# Mutating a nanobody against a Plasmodium IDEAL domain-containing protein

The target is an IDEAL domain-containing protein from Plasmodium.

Target sequence, possibly a single domain: MLEINGNEDSSLNEKNTDGRAFFRNARSRLTYEQFNQFLSNIKKLNNHQQKREETLKKAQAIFGEANSDLYEEFKVLISKHS

Starting nanobody, numbered sequentially rather than by an antibody scheme: QVQLQESGGGLVQAGGSLRLSCAASGSTISNYDMGWYRQAPGKEREFVAGITSEGIADYADSVKGRFTISRDNAKNTVYLQMNSLKPEDTAVYYCAVEVYRSRLGGGRLLSYYAYWGQGTQVTVSS

Structure prediction before any mutation:
Amino acid sequence: MLEINGNEDSSLNEKNTDGRAFFRNARSRLTYEQFNQFLSNIKKLNNHQQKREETLKKAQAIFGEANSDLYEEFKVLISKHS
Amino acid sequence: QVQLQESGGGLVQAGGSLRLSCAASGSTISNYDMGWYRQAPGKEREFVAGITSEGIADYADSVKGRFTISRDNAKNTVYLQMNSLKPEDTAVYYCAVEVYRSRLGGGRLLSYYAYWGQGTQVTVSS
Repeated sequence: MLEINGNEDSSLNEKNTDGRAFFRNARSRLTYEQFNQFLSNIKKLNNHQQKREETLKKAQAIFGEANSDLYEEFKVLISKHS
Repeated sequence: QVQLQESGGGLVQAGGSLRLSCAASGSTISNYDMGWYRQAPGKEREFVAGITSEGIADYADSVKGRFTISRDNAKNTVYLQMNSLKPEDTAVYYCAVEVYRSRLGGGRLLSYYAYWGQGTQVTVSS
């Protein structure tokens, strides 16, 4: 339920990030289970346990056709932060 | 370390009202987005309402027009006013602090996490 992504980043953006609106939209539109699966997917990428390509594949499956605009937004965000 | 304590739950007749409170301690919540979620027996937890640090609210479709989220930063507290309650609103209600992060410099990735309260039971009888 609670996900913590690196205390080495604690000096960053606890207030606002490029992704704030995206995460709020995803939280609101995905089911709780889908959203947690998505967060787990990102955590694996952050921990170097998964490559970007696999992360995008899994995200696409989670979002589905109904949320394809969120998937496209995620693609932009993840390339921006690489 | 933020700690969240929900209160104000209870038993209420359909059509009635309740006001939930979420008091935060250990850290100020004024700079954080906050949310309310709920979990009914046998169902997954679901989003109910959110409020940004700037005071902008959003709601799940199932509660829009009946529930109002608000915050009082001076009291370090978030509220959920629940009107026109229905039996399907029966659930444990959880308050959450929402935190967003990105790392500056190379290797950056977006992240999101929440700190959860303990929950308060709301039961709506017909």

All structures and binding outcomes here are computed, not measured.

## 1. E54L and Y113I

The E54L/Y113I variant is predicted to bind less favorably than the starting nanobody, our first running best. Originally, E54 in CDR2 forms a salt bridge with target R20, and Y113 in CDR3 packs against target L2. Leucine cannot pair with a charge, and isoleucine offers less surface, but the variant has no reliable pose to show which matters.

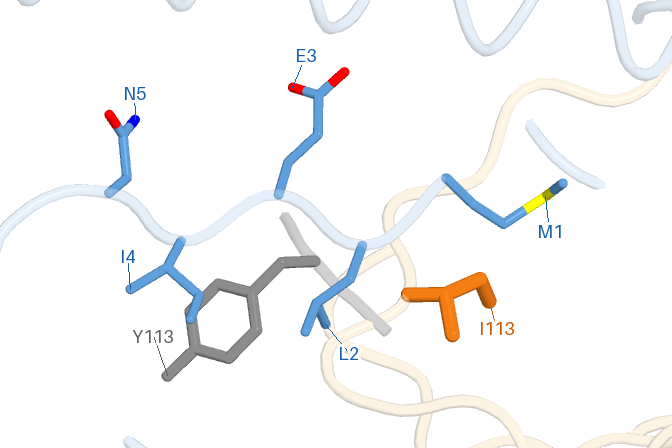
Y113I laid onto the earlier pose near target L2 and I4, with the old side chain gray, the new one orange and target residues blue. These views use one predicted model apiece and draw its polar contacts as dashes; the text follows the consensus of the predictions, so the two can differ.

## 2. S53N and G107S

With S53N and G107S, predicted recognition of the target is about equal to the running best's. In CDR2, asparagine keeps serine's hydrogen bond to target R20, so either small polar residue seems to serve. In CDR3, S107 gives up glycine's slight contact with target H81. Framework E44 also loses its hydrogen bond to the backbone of target E33.

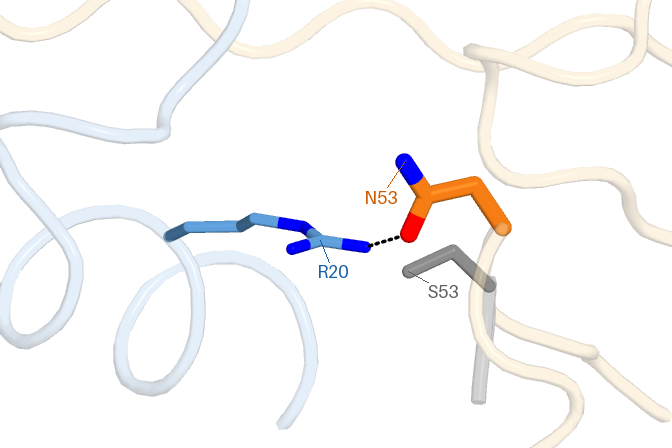
S53N beside target R20.

## 3. I51K and Y112K

I51K with Y112K is predicted to be far weaker than the running best. I51 in CDR2 has no steady target contact, whereas Y112 in CDR3 lies against target F23, F35 and L39. Replacing a ring with a charge on that hydrophobic patch is the likelier cause, although the pose is uncertain and I51K could disturb the nanobody itself.

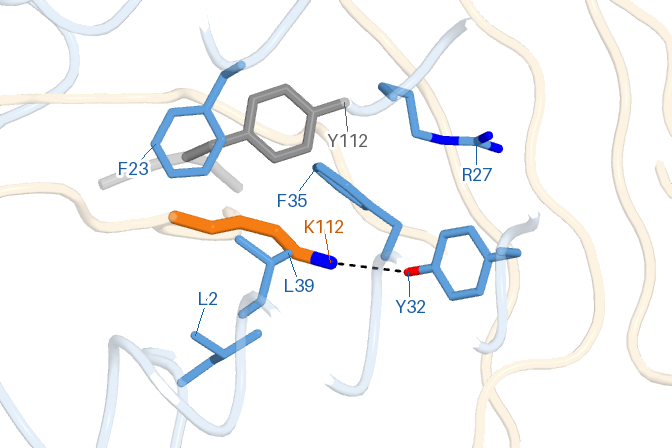
Y112K near target F23, F35 and L39.

## 4. L109V and L110K

The modelled L109V/L110K variant binds far less favorably than the running best. These CDR3 leucines cover nonpolar surface: L109 meets target L45, and L110 meets target F23, L77 and H81. Valine has less reach and lysine is costly to bury, so both may hurt. No dependable pose emerges.

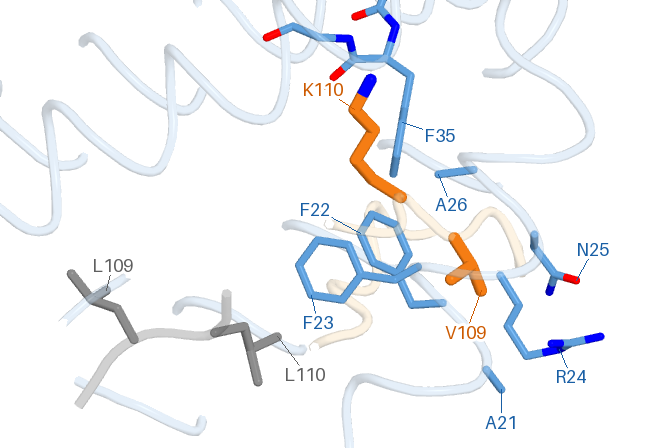
L110K and L109V laid onto the earlier pose, with target F22, F23 and F35 among the residues drawn.

## 5. R101Y and A114F

R101Y with A114F greatly improves predicted recognition, and this variant becomes the running best. Both sites are in CDR3. Position 101 stays peripheral, trading glancing contacts with target N7, D9 and L12 for one with I4. A114 only grazes target L2, but F114 packs against target F35 and L39, while binder Y115 leaves target L2. Fuller coverage of the hydrophobic patch plausibly explains the gain, though neither mutation is tested alone.

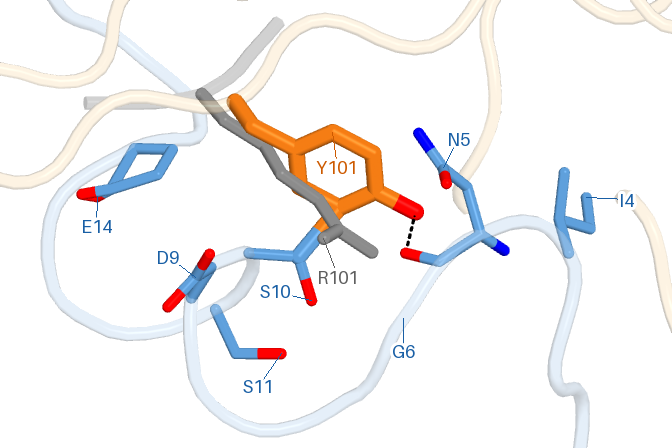
R101Y near target I4, D9 and S11.

## 6. G50R and Y112M

G50R with Y112M is computed to be much weaker than the running best, with no trustworthy pose. G50 in CDR2 lies just within reach of target R27, so arginine could bring crowding and repulsion. Methionine keeps position 112 hydrophobic but lacks a flat ring to set against target F23, F35 and L39.

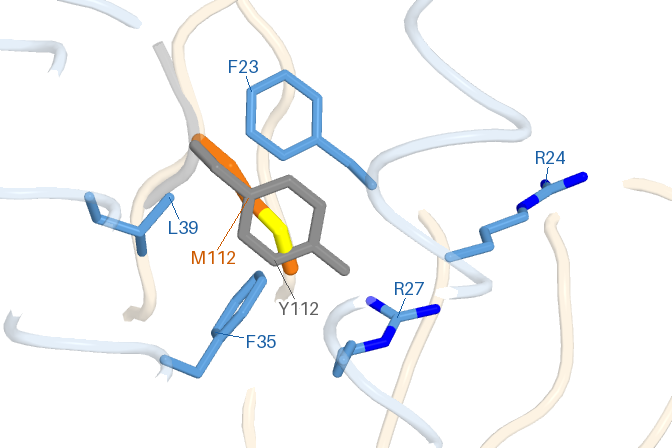
Y112M near target F23, F35 and L39.

## 7. V97M and Y112R

The V97M/Y112R variant is predicted to bind much less favorably than the running best. V97, at the base of CDR3, makes no steady target contact, and the new pose is unresolved. Lysine, methionine and arginine at 112 all accompany large losses, suggesting that the target's F23 and F35 prefer an aromatic neighbor, although each variant carries a second mutation.

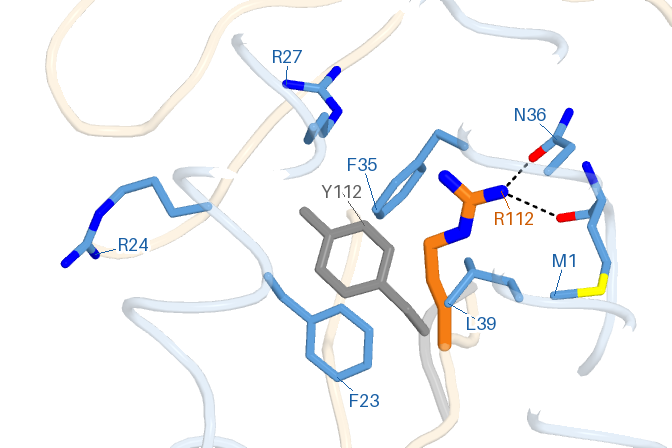
Y112R near target F23, F35 and L39.

## 8. S102Q and R103Y

With S102Q and R103Y, modelled recognition roughly matches the running best's. CDR3 position 102 moves its hydrogen bond from target H81 to N16. Position 103 gives up a salt bridge with target D9 and packing against L12, and merely brushes S11. These contacts with the target's N-terminal stretch appear exchangeable.

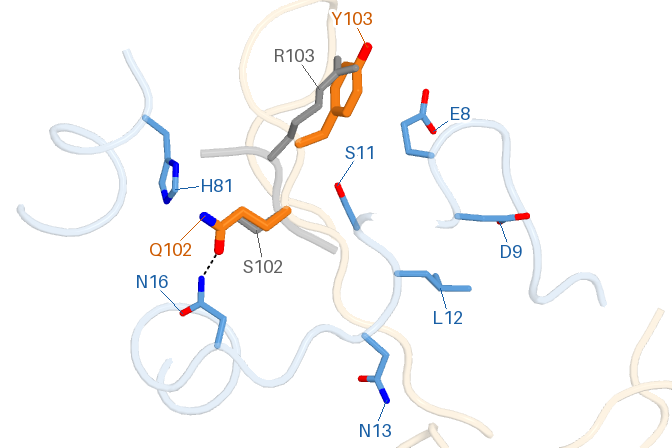
S102Q and R103Y near target D9, S11, L12, N16 and H81.

## 9. V99I and L104Y

V99I with L104Y is predicted to be about equivalent to the running best. In CDR3, residues 99 and 115 both shift from target I4 to L2, and residue 104 moves from target H81 to S11. The larger side chains seem to relocate packing without adding to it.

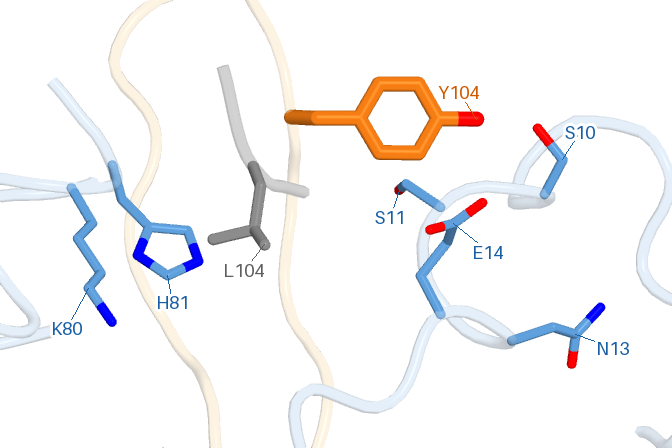
L104Y near target S11 and H81.

## 10. Y101W and R108G

The Y101W/R108G variant is expected to bind about as favorably as the running best. W101 skims target S11 and L12 instead of I4. In CDR3, R108 packs against target H81, whereas glycine makes a backbone-to-backbone hydrogen bond with it, and framework F47 gains contact with target S28. Arginine's side chain looks dispensable here.

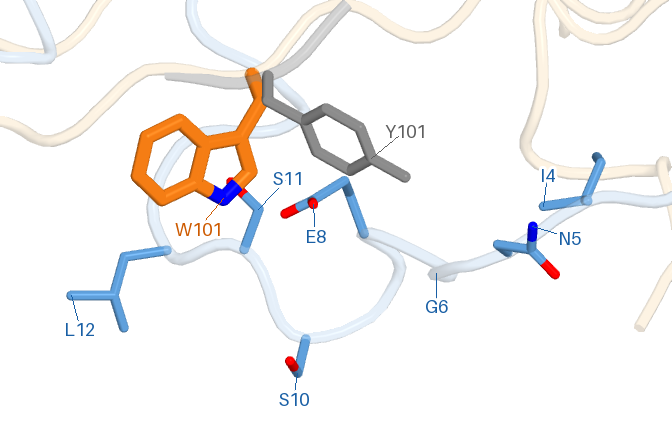
Y101W near target I4, S11 and L12.

## 11. E54G and F114Y

With E54G and F114Y, predicted recognition is poorer than in the running best. Glycine abandons the salt bridge to target R20, and Y114 keeps target F35 but loses L39, perhaps because its hydroxyl suits the nonpolar patch poorly. This variant and variant 1 both lack E54 and both fall behind, hinting that its charge matters.

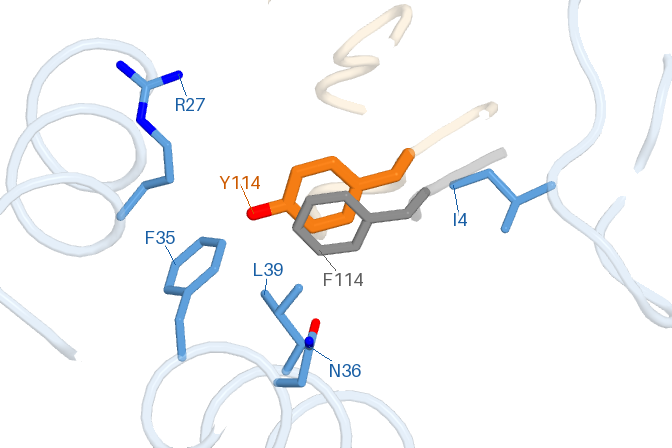
F114Y near target F35 and L39.

## 12. D58S and Y100S

D58S with Y100S is modelled as weaker than the running best. D58 in CDR2 forms salt bridges with target R24 and R27 and a hydrogen bond with S28, while Y100 in CDR3 covers target G19, R20 and F23. The short, neutral serines retain only faint contacts. The pose shifts and E44 loses its hydrogen bond. New packing, of L110 on target F74 and F114 on target Y32, apparently cannot compensate.

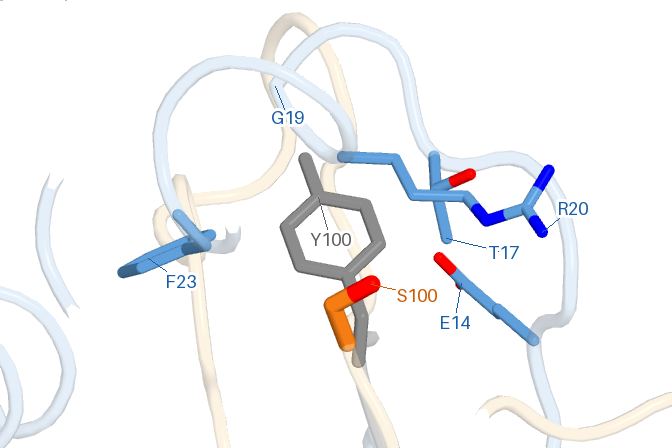
Y100S near target G19, R20 and F23.

## 13. R108L and L109H

The R108L/L109H variant is predicted to bind more favorably than the running best and replaces it. Where arginine packs only against target H81, L108 also reaches L45 and I78, nonpolar side chains well matched to leucine. Histidine keeps position 109's contact with target N46, and F47 gains target S28. The wider packing at 108 is the probable benefit, though H109 may contribute.

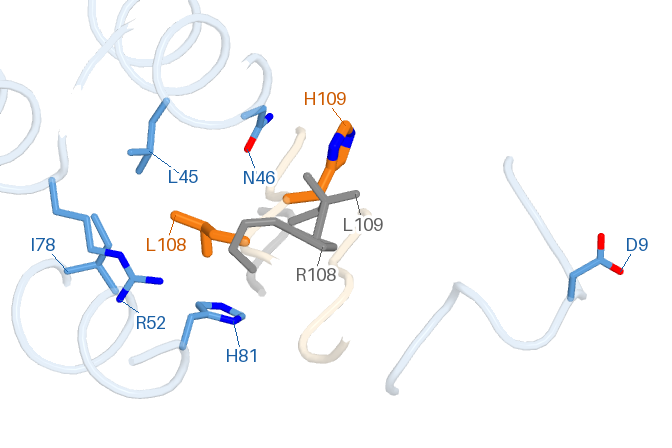
R108L and L109H near target L45, N46, I78 and H81.

## 14. S102Y and R103H

With S102Y and R103H, computed recognition is poorer than in the running best, where S102 now hydrogen bonds to target N13 through both backbone and side chain. Y102 instead packs against target N16 and H81 and hydrogen bonds to H81. Position 103 makes only marginal contact either way. Losing N13 may matter, but the contacts do not clearly explain the decline.

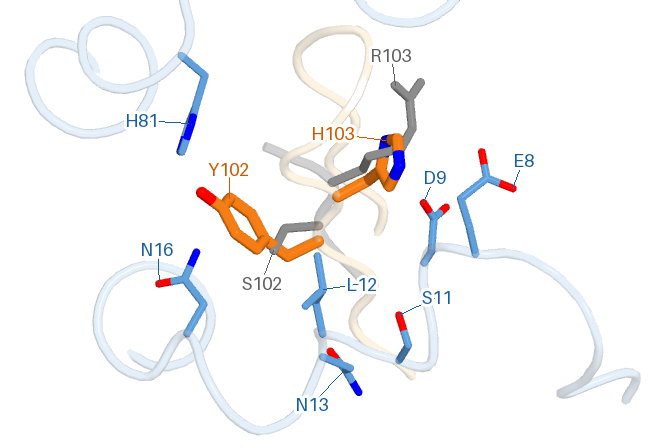
S102Y and R103H near target L12, N13, N16 and H81.

## 15. Y101D and L110V

Y101D with L110V is predicted to be weaker than the running best. Neither tyrosine nor aspartate at 101 steadily contacts the target. V110 retains target F23 and a backbone hydrogen bond to N46 but no longer reaches L77, and binder L108 loses target L45. The shorter valine may loosen this hydrophobic cluster.

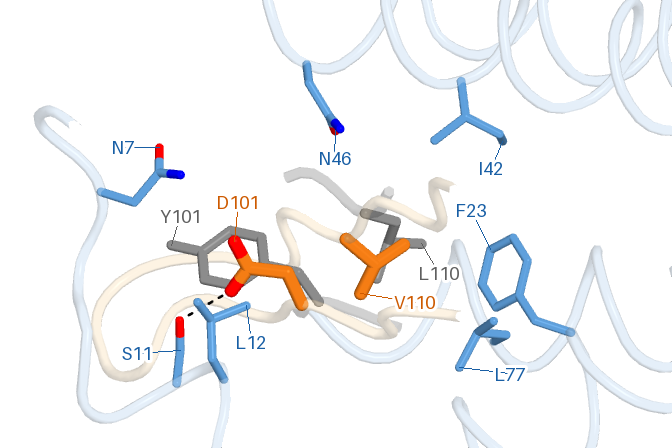
L110V and Y101D, with target F23, N46 and L77 among the residues drawn.

## 16. Y100T and L108S

The modelled Y100T/L108S variant binds less favorably than the running best. T100 still meets target G19, R20 and F23, but S108 loses target L45 and I78 and scarcely reaches H81, again pointing to leucine's nonpolar bulk. The pose shifts, adding packing at target R24, R27 and Y32 but costing framework Y37 and E44 their hydrogen bonds.

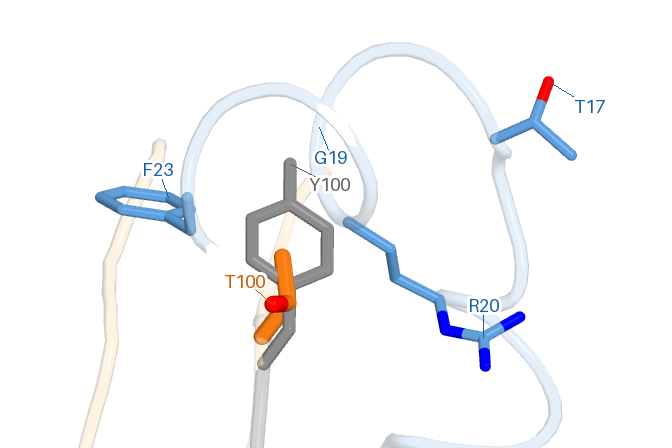
Y100T near target G19, R20 and F23.

## 17. E54W and Y100E

With E54W and Y100E, predicted recognition is far poorer than in the running best, and no credible pose is found. Tryptophan cannot replace the salt bridge to target R20, and glutamate puts a charge where tyrosine covers target F23. Either could be responsible.

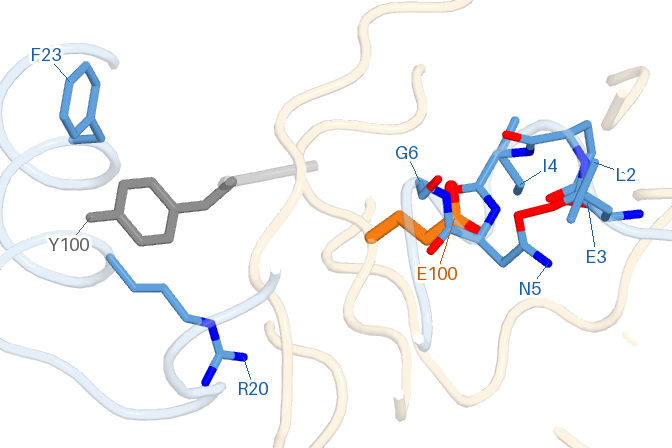
Y100E laid onto the earlier pose near target R20 and F23.

## What the predictions favor

The best design is variant 13, carrying R101Y, R108L, L109H and A114F. It is predicted to bind far more favorably than the start, and its modelled interface is moderately confident.

Final sequence: QVQLQESGGGLVQAGGSLRLSCAASGSTISNYDMGWYRQAPGKEREFVAGITSEGIADYADSVKGRFTISRDNAKNTVYLQMNSLKPEDTAVYYCAVEVYYSRLGGGLHLSYYFYWGQGTQVTVSS

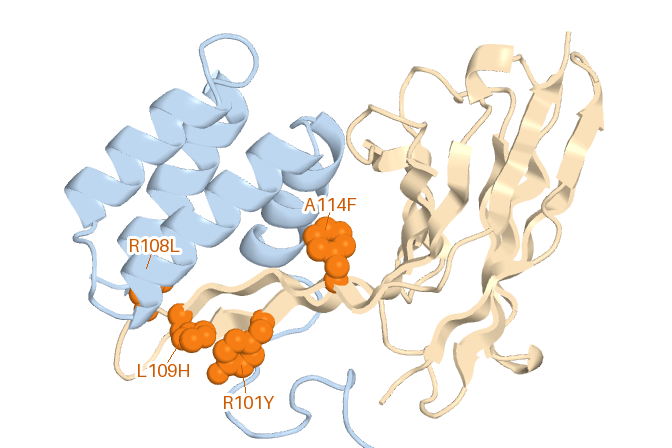
The final complex, with the target pale blue, the binder pale orange and side chains that differ from the start as orange spheres.

Because mutations come in pairs, single-position preferences remain inferences. The predictions favor acidic binder residues facing the target's helical arginines: D33 and E54 at R20, D58 at R24 and R27, and E98 at R27. A small hydrogen-bonding residue suits binder position 53, and framework Y37, R45, F47 and W116 add contacts around target R27, S28 and Y32.

They also favor hydrophobic bulk in CDR3: aromatic Y100, Y112 and F114 across target F23, F35 and L39, with L108 and L110 against target L45, L77, I78 and H81. Binder positions 99 and 101 to 104, facing the target's N-terminal stretch, tolerate some substitutions but not all.

Avoid removing the acids at binder positions 54 and 58, shrinking the side chains at 100, 108 or 110, replacing the ring at 112, or placing charges against the target's hydrophobic patch.